A shallow surface of alanines, leucines and prolines poses an awkward chemical problem: it offers few side chains to hydrogen-bond with, and its nonpolar patches are edged with charges. That described this site on a response regulator from a two-component system of Caulobacter vibrioides, and the binder was a nanobody. All structures and binding outcomes here were predictions from modelled interfaces, with nothing measured.

Target sequence: MPPAVIAVIDDDALVRAAIASLIRSYDYQTIVFASAAEFLATPPEAVSCIVSDLQMPELTGLDLARALHAADGPPLILMTAHSTPSARQDAADAGVRAVLEKPLDPEVLVAVIRDAITDRA

Starting nanobody: QVQLQESGGGTVQPGGSLKLSCSAAPESGVILLAMGWFRQAPGQEREFVAGILLVIPASYYADSVKGRFTISRDNAMNAVYLQMNSVKAEDTAVYYCAAVVIPPGGGARYVAAYWGQGTQVTVSS

The predicted pose of the binder on its target:
Amino acid sequence: MPPAVIAVIDDDALVRAAIASLIRSYDYQTIVFASAAEFLATPPEAVSCIVSDLQMPELTGLDLARALHAADGPPLILMTAHSTPSARQDAADAGVRAVLEKPLDPEVLVAVIRDAITDRA
Amino acid sequence: QVQLQESGGGTVQPGGSLKLSCSAAPESGVILLAMGWFRQAPGQEREFVAGILLVIPASYYADSVKGRFTISRDNAMNAVYLQMNSVKAEDTAVYYCAAVVIPPGGGARYVAAYWGQGTQVTVSS
């Protein structure tokens, strides 16, 4: 059976590659995107979870989260270098599964991904 | 699971304007997440032009068209338009409408894309 596919969205190429490599080391498949627009342009056939940077040009990770939440789409996890109380509140209102601060703790990231996929609702 | 129909292509002079339309006919239970426009010039890869989220209002653009093109939707939310102003020779391409959807429920939730047949835009003096 193919492993779950995790989409990784980050406009920083080095960060994007590092996060994808980390997720793959826990036996997930990844597909990477430089922007939310790119993800929407060529969405993978099946995505179990999306890990997206918060701050990106044009369409932010929060914009994407709001749209997916309203459409009952796949779960989304946000990453940010700088978390504020207002950003955390906006993420909660958008149905975001977790907000993780960079640099990411590998065990925390994987635990949050696993929980999002299994959906403990 | 979505049929898309583009219209409005044609020939336009540099500096002129043209409006493209795309209507979507989704099957029952399909949720339209976003619609947008892509283009492909001969010998080049298809590139993003503009998109709009349909569930919440947000439009986004490629750098090459910002300030010149505007994407909009009608009140029924099953059609989008691309207003092309101040067109340049490099805007010559086949323009494809795309829709991003969440297919009807059941198993794993996922995002899928559907494409129109394309409409030619030619910018020539």

Numbering ran sequentially along each chain, without an antibody scheme. Every substitution was in the nanobody, and each variant was built on and compared with the best design so far, called the reference.

## Variant 1: Val55Gly and Val111Leu

In CDR2, Val55 rested on the target's Ala70, and in CDR3, Val111 rested on the target's Pro74. The variant carrying Val55Gly and Val111Leu was predicted to bind more tightly than the starting design, and became the reference.

Gly55 only grazed Ala70, while Leu111 reached the target's Phe39 and Pro43 as well as Pro74. The longer side chain plausibly filled this nonpolar patch better, though the two substitutions could not be credited separately.

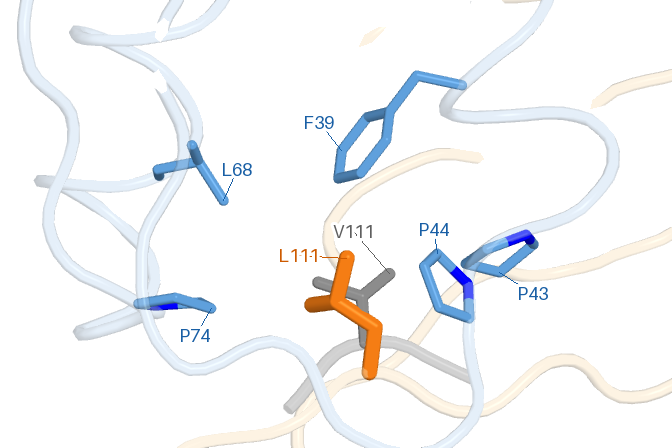
Val111Leu beside target Phe39, Pro43 and Pro74, with the old side chain gray, the new one orange and target residues blue. Throughout, dashed lines are the polar contacts of just the one model drawn; the text follows the consensus of the predictions, so the two can differ.

## Variant 2: Tyr60Leu

Tyr60 of CDR2 lay against the target's Ala37, Leu40 and Leu59. With Tyr60Leu, predicted binding suffered, and the reference stood.

The model could not place this variant reliably, so no new contacts could be read. Leucine kept the nonpolar character, which suggested that the ring's reach or flat shape mattered.

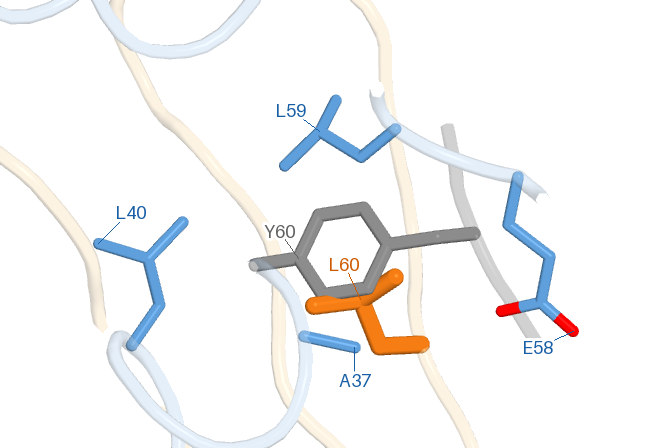
Tyr60Leu near target Ala37, Leu40 and Leu59.

## Variant 3: Ile102Val

Ile102 of CDR3 contacted the target's Ala71 and Gly73. Ile102Val reinforced the modelled interaction and was carried forward.

Valine kept both partners with one carbon fewer. It may have sat more comfortably against these small residues, but the contacts did not explain the gain.

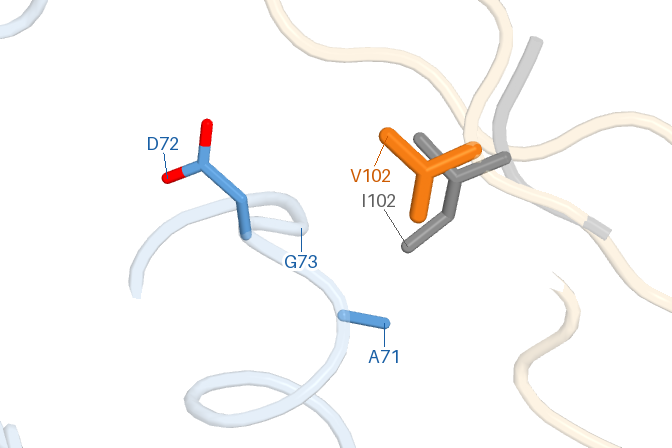
Ile102Val near target Ala71, Asp72 and Gly73.

## Variant 4: Gly107Val

Gly107 of CDR3 just brushed the target's Arg120. The Gly107Val variant was predicted to bind about as tightly as the reference, and was not kept.

Valine made the same glancing contact, so its added nonpolar surface apparently found nothing to bury itself against.

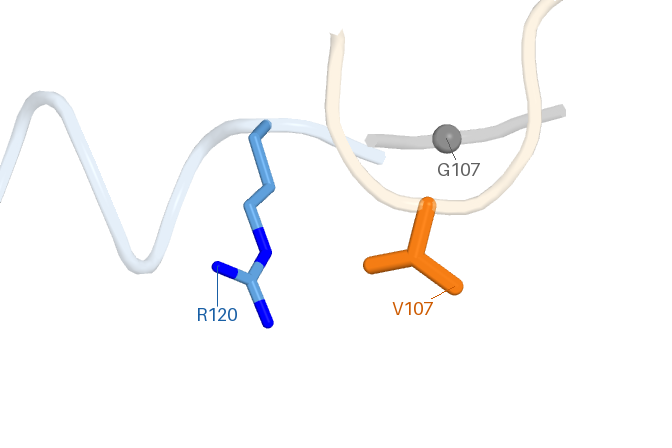
Gly107Val beside target Arg120.

## Variant 5: Pro104Arg

Pro104 of CDR3 had no lasting contact with the target. With Pro104Arg, predicted binding was essentially unaffected, and the reference stayed.

Arginine found no partner either, as might be expected of an exposed position. Elsewhere, the binder's Tyr61 gained a backbone hydrogen bond to target Glu58, and the binder's Arg109 stopped packing against target Arg120.

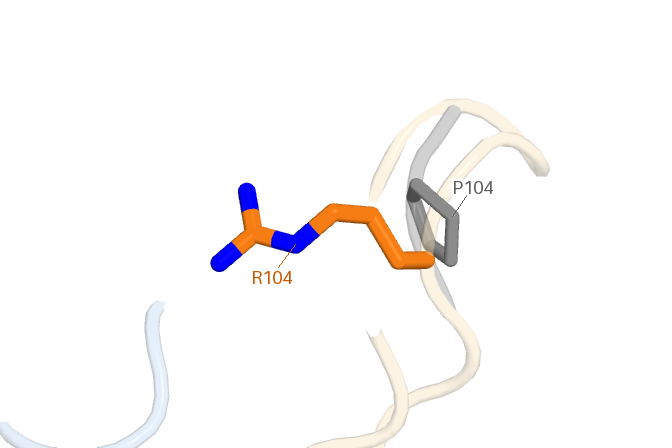
Pro104Arg, with no target residue close enough to draw.

## Variant 6: Gly55Glu, Ala58Leu and Tyr60Arg

In CDR2, Gly55 and Ala58 lightly touched target Ala70 and Leu59 respectively, while Tyr60 covered target Ala37, Leu40 and Leu59. Together, Gly55Glu, Ala58Leu and Tyr60Arg severely undermined the modelled interaction and were dropped.

No dependable pose emerged. Trading the ring for a charge over nonpolar residues was a likely cause, given variant 2, but the other substitutions may have contributed.

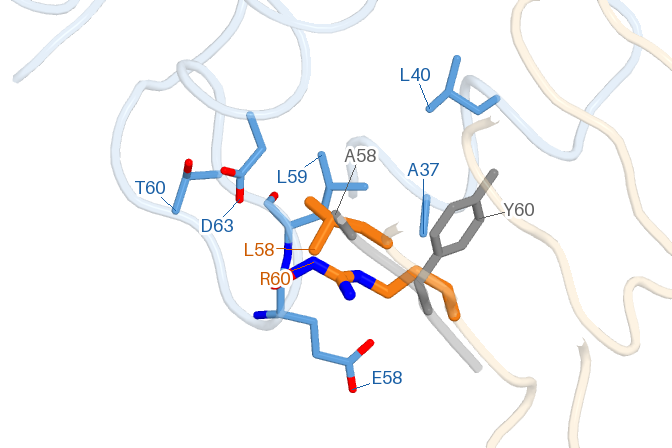
Tyr60Arg and Ala58Leu near target Ala37, Leu40, Leu59 and Asp63.

## Variant 7: Ile31Thr, Ala58Val, Pro104Arg and Ala108Arg

Ile31 of CDR1 sat on target Ala71, Ala58 skimmed target Leu59, and neither Pro104 nor Ala108 of CDR3 had a steady partner. The variant combining Ile31Thr, Ala58Val, Pro104Arg and Ala108Arg was predicted to bind more tightly, and all four were carried forward.

Thr31 kept Ala71, Val58 packed against target Asp63, Arg108 grazed target Ala46 and Arg120, and Arg104 stayed clear. Target Leu40 gained contact with the binder's Val100 and lost it with Tyr60. Pro104Arg had been neutral alone, so the gain probably involved the others, none of which was isolated.

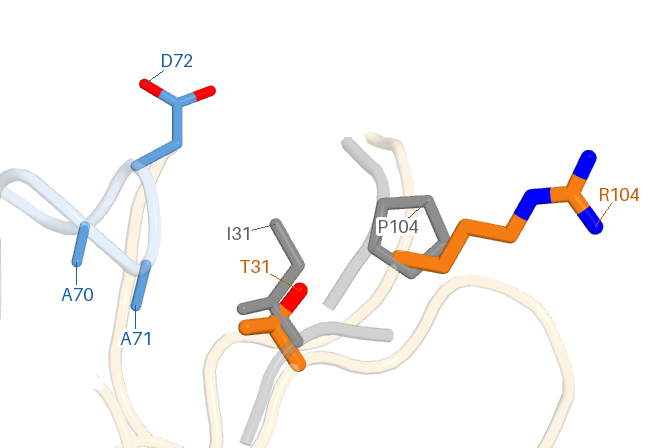
Ile31Thr and Pro104Arg, with target Ala70, Ala71 and Asp72.

## Variant 8: Gly55Ile

Gly55 made only slight contact with the target's helical Ala70. With Gly55Ile, predicted binding suffered, so glycine stayed.

Isoleucine packed against target Ala70 and Ala71, and the binder's Ile56, Val58 and Tyr60 also gained contacts. The added packing therefore could not explain the loss. Perhaps a branched side chain strained a loop shape that glycine adopted easily.

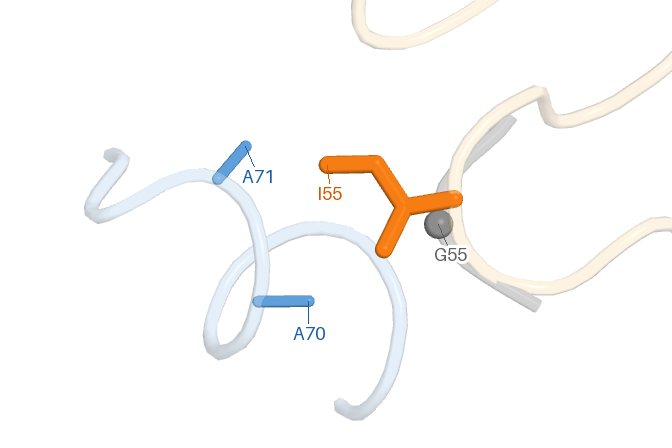
Gly55Ile beside target Ala70 and Ala71.

## Variant 9: Tyr60Gly

In this reference, Tyr60 lay on target Ala37 and Leu59. Tyr60Gly badly undermined the modelled interaction and was discarded.

Glycine kept only a trace of contact with Leu59. The binder's framework Phe48 picked up Ala37, evidently without compensating. This single substitution was strong evidence that the ring anchored this part of the modelled interface.

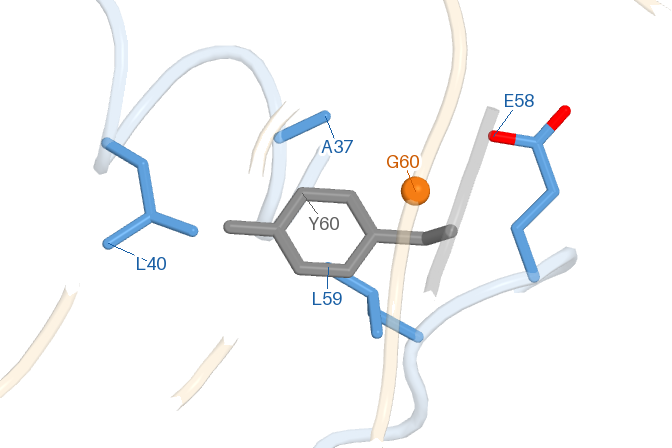
Tyr60Gly near target Ala37, Leu40 and Leu59.

## Variant 10: Tyr110Phe

Tyr110 of CDR3 leaned on target Ala46. The Tyr110Phe variant was predicted to bind about as tightly as the reference, which was retained.

Phenylalanine made the same contact, implying that the hydroxyl contributed little.

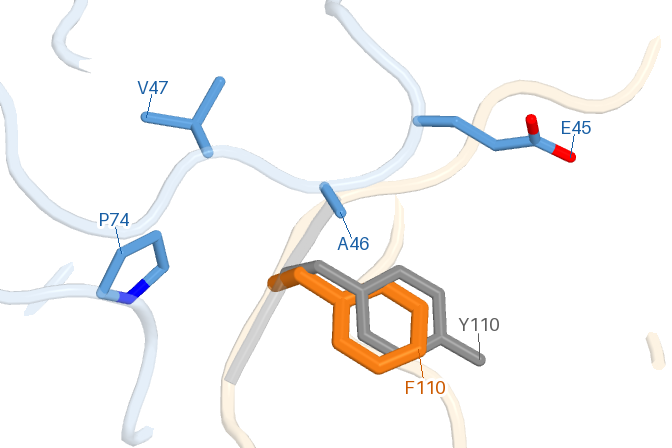
Tyr110Phe near target Glu45, Ala46 and Val47.

## Variant 11: Tyr60Asp, Arg108Ala, Tyr110Asp and Leu111Ile

Tyr60 covered target Ala37 and Leu59, Arg108 grazed target Ala46 and Arg120, Tyr110 sat on Ala46, and Leu111 nestled among target Phe39, Pro43, Leu68 and Pro74. With Tyr60Asp, Arg108Ala, Tyr110Asp and Leu111Ile, predicted binding suffered heavily, and the set was dropped.

The complex could not be modelled with confidence. Replacing Tyr60 with a short acid might have been enough, so the result said little about the other three.

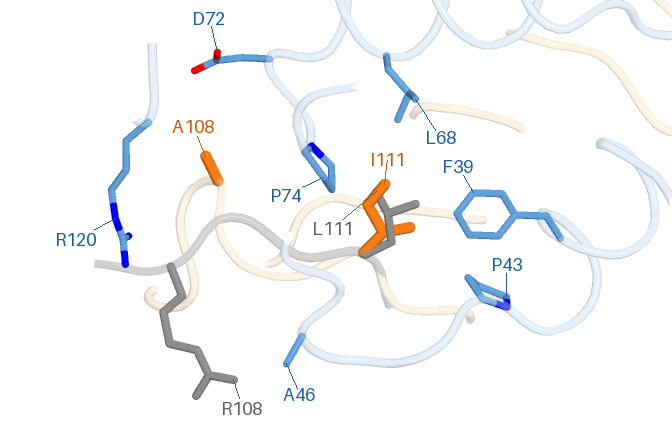
Leu111Ile and Arg108Ala, laid onto the earlier design's pose, near target Phe39, Pro43, Pro74 and Arg120.

## Variant 12: Leu53Ala, Gly107Asp and Arg109Met

Leu53 of CDR2 pressed on target Ala67, Gly107 brushed target Arg120, and Arg109 of CDR3 lay along target Gly73 and Arg120. Leu53Ala, Gly107Asp and Arg109Met together greatly weakened the modelled interaction, and none was kept.

Ala53 scarcely reached Ala67, Asp107 had no steady partner, and Met109 kept only Arg120. The binder's Val100, Val102 and Leu111 each lost a contact too. Thinner packing was a plausible cause, as was losing a positive charge near target Asp72, with which Arg109 had paired in the starting design.

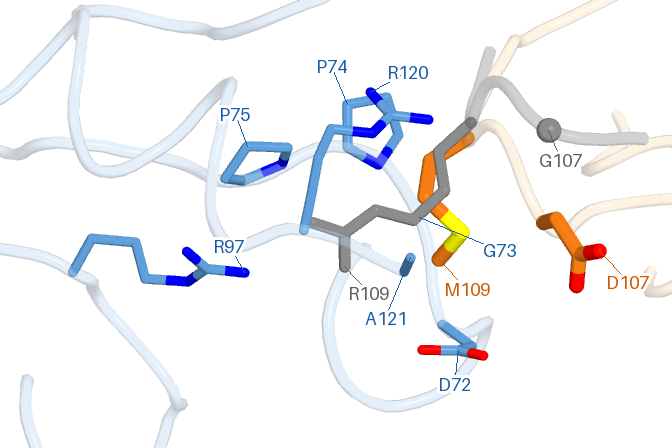
Arg109Met and Gly107Asp near target Asp72, Gly73 and Arg120.

## Variant 13: Ala113Gln

Ala113 of CDR3 touched target Pro43. The Ala113Gln variant was predicted to bind more tightly and became the reference.

Glutamine kept Pro43 and added a hydrogen bond to the backbone of target Ala41. That probably helped, since backbone groups offer polar partners even where side chains offer none. Contacts also shifted elsewhere: the binder's Tyr60 regained target Leu40, and an unfavorable approach between the binder's Asp63 and target Glu58 disappeared, while the binder's Val100 and Val102 each lost a contact.

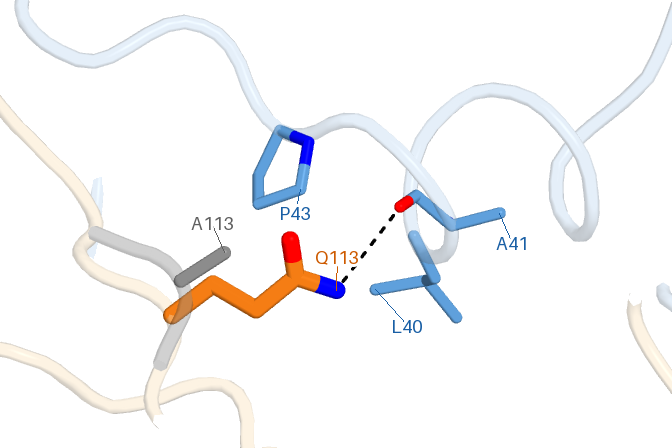
Ala113Gln beside target Leu40, Ala41 and Pro43.

## Variant 14: Ala34Tyr, Gly55Tyr, Tyr110Asn and Gln113Asp

Ala34 of CDR1 had no steady partner, Gly55 skimmed target Ala70, Tyr110 now only grazed target Glu45, Ala46 and Pro74, and Gln113 held its hydrogen bond. With Ala34Tyr, Gly55Tyr, Tyr110Asn and Gln113Asp, predicted binding fell sharply, and the reference stood.

Tyr34 reached target Leu40, Tyr55 packed on Ala70, and Asn110 stayed marginal. Asp113 kept target Pro43 but lost the bond to Ala41, consistent with a shorter side chain that normally cannot donate one. That loss and the added bulk were both suspects.

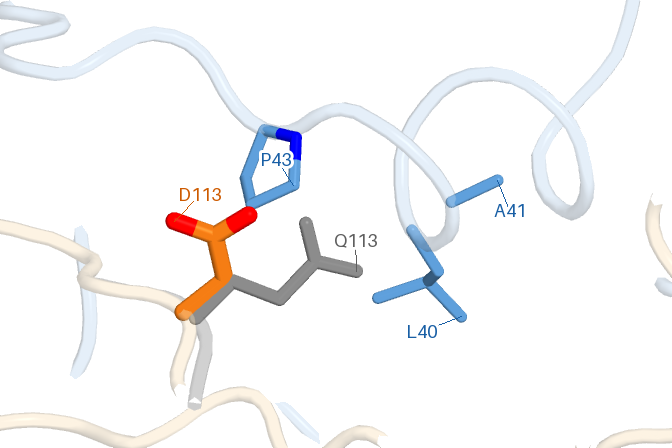
Gln113Asp beside target Leu40, Ala41 and Pro43.

## Variant 15: Arg108Asn

Arg108 sat close to the like charge of target Arg120. Arg108Asn left the modelled interaction about the same and was not adopted.

Asparagine removed that charge and packed on target Gly73. The binder's Arg109 gained contacts, including a hydrogen bond to the backbone of target Ala116, while the binder's Lys66 lost packing on target Glu58. These changes either cancelled or mattered little.

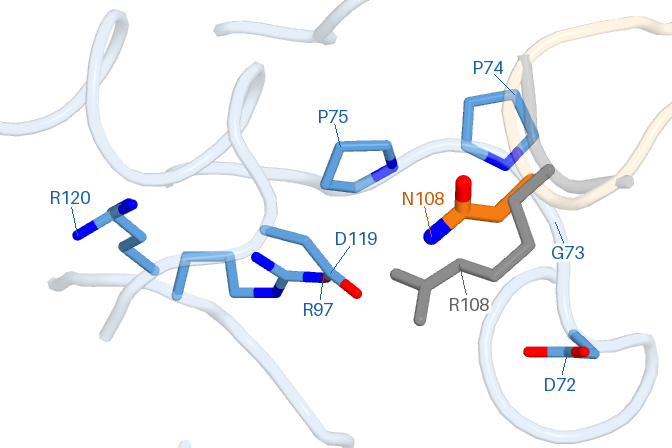
Arg108Asn near target Gly73, Arg97 and Arg120.

## Variant 16: Leu54Ile, Pro57Gly and Tyr110Asp

Leu54 and Pro57 of CDR2 made no consistent target contact, and Tyr110 skirted target Glu45, Ala46 and Pro74. The variant with Leu54Ile, Pro57Gly and Tyr110Asp was predicted to bind more tightly, and replaced the reference.

Ile54 and Gly57 still had no steady partners, and Asp110 merely brushed target Glu45, Ala46 and Val47. The binder's Ile56 gained target Ala67, while Val58 and Lys66 lost some packing. CDR2 may have settled differently, but the contacts gave no clear explanation. Tyr110Asp, also present in variant 11, was evidently tolerable here.

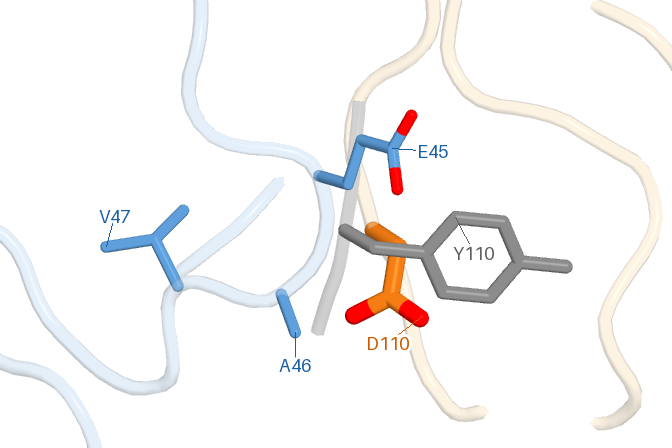
Tyr110Asp near target Glu45, Ala46 and Val47.

## Variant 17: Leu33Val and Leu53Ile

Leu33 of CDR1 spanned target Leu40, Ala67, Leu68 and Ala71, and Leu53 contacted target Leu59, Asp63 and Ala67. With Leu33Val and Leu53Ile, predicted binding suffered, and both leucines stayed.

Val33 retained only Ala67, whereas Ile53 kept its partners and added Leu40. The binder's Ile56 lost Ala67, and its Leu111 gained Leu68. The shortened reach at position 33 looked the likelier cause, though neither substitution was tested alone.

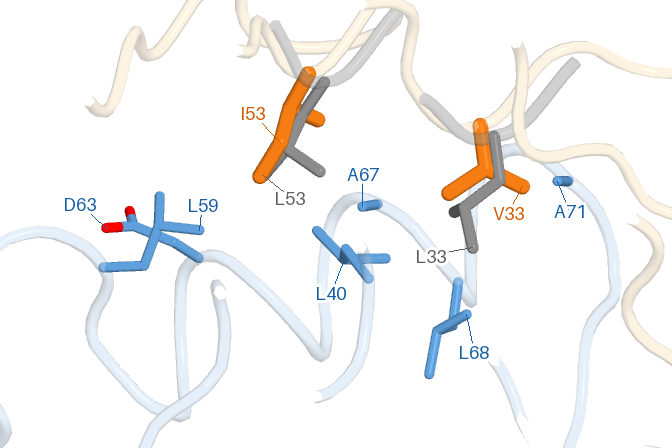
Leu53Ile and Leu33Val among target Leu40, Leu59, Ala67, Leu68 and Ala71.

## Variant 18: Leu53Gln, Tyr60Ile and Asp110Gly

Leu53 lay on target Leu59, Asp63 and Ala67, Tyr60 on target Ala37, Leu40 and Leu59, and Asp110 lightly touched the target's loop around Ala46. Leu53Gln, Tyr60Ile and Asp110Gly severely undermined the modelled interaction and were discarded.

No trustworthy pose was obtained. Losing the ring while putting a polar amide on the adjoining nonpolar patch probably cost more than changing the peripheral position 110.

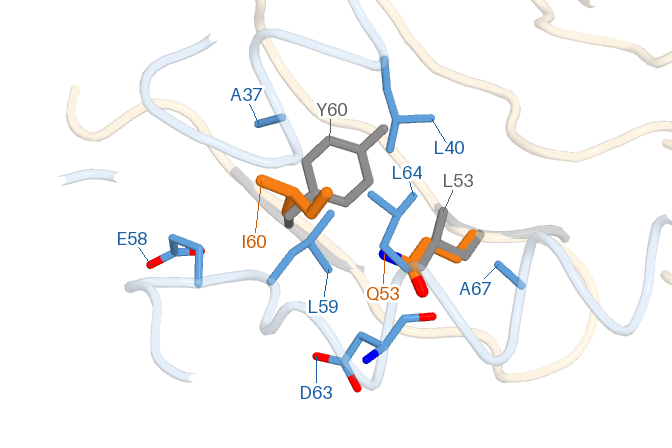
Leu53Gln and Tyr60Ile, laid onto the earlier design's pose, near target Ala37, Leu40, Leu59 and Ala67.

The best design overall was variant 16, which had a confidently modelled interface and was predicted to bind far better than the start. It carried Ile31Thr, Leu54Ile, Val55Gly, Pro57Gly, Ala58Val, Ile102Val, Pro104Arg, Ala108Arg, Tyr110Asp, Val111Leu and Ala113Gln.

Final nanobody: QVQLQESGGGTVQPGGSLKLSCSAAPESGVTLLAMGWFRQAPGQEREFVAGILIGIGVSYYADSVKGRFTISRDNAMNAVYLQMNSVKAEDTAVYYCAAVVVPRGGGRRDLAQYWGQGTQVTVSS

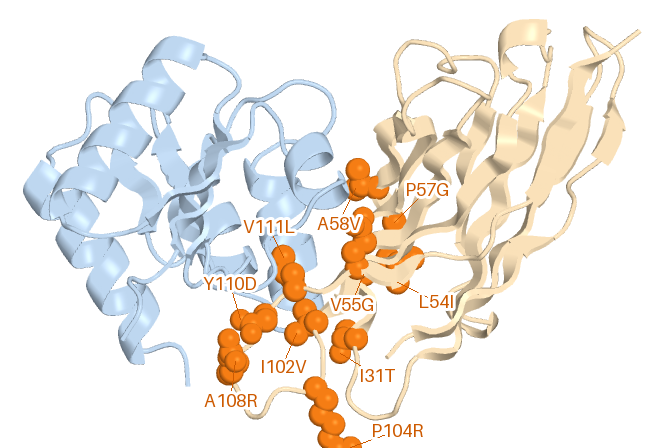
The whole final complex, with the target pale blue, the binder pale orange and side chains that differ from the start as orange spheres.

For this target, the predictions favored well-fitted nonpolar packing. The clearest requirement was the binder's Tyr60 over target Ala37, Leu40 and Leu59, since every variant replacing it lost ground. With less direct evidence, they favored leucines at binder positions 33 and 53 against the target helix around Ala67, and at 111 against target Phe39, Pro43 and Pro74. Ile56 and the framework's Phe38 added further packing. Smaller residues suited the binder near target Ala70 to Gly73, with glycine preferred to isoleucine at 55 and valine to isoleucine at 102.

Polar groups were favored where they had a partner, most clearly the binder's Gln113 at the backbone of target Ala41. The final model also paired binder Arg109 with target Asp72 and binder Lys66 with target Glu58, though neither salt bridge was tested alone. Binder positions 104, 107, 108 and 110 appeared more forgiving. The predictions argued against removing the ring at 60, adding bulk at 55, and shortening the interface leucines or making them polar.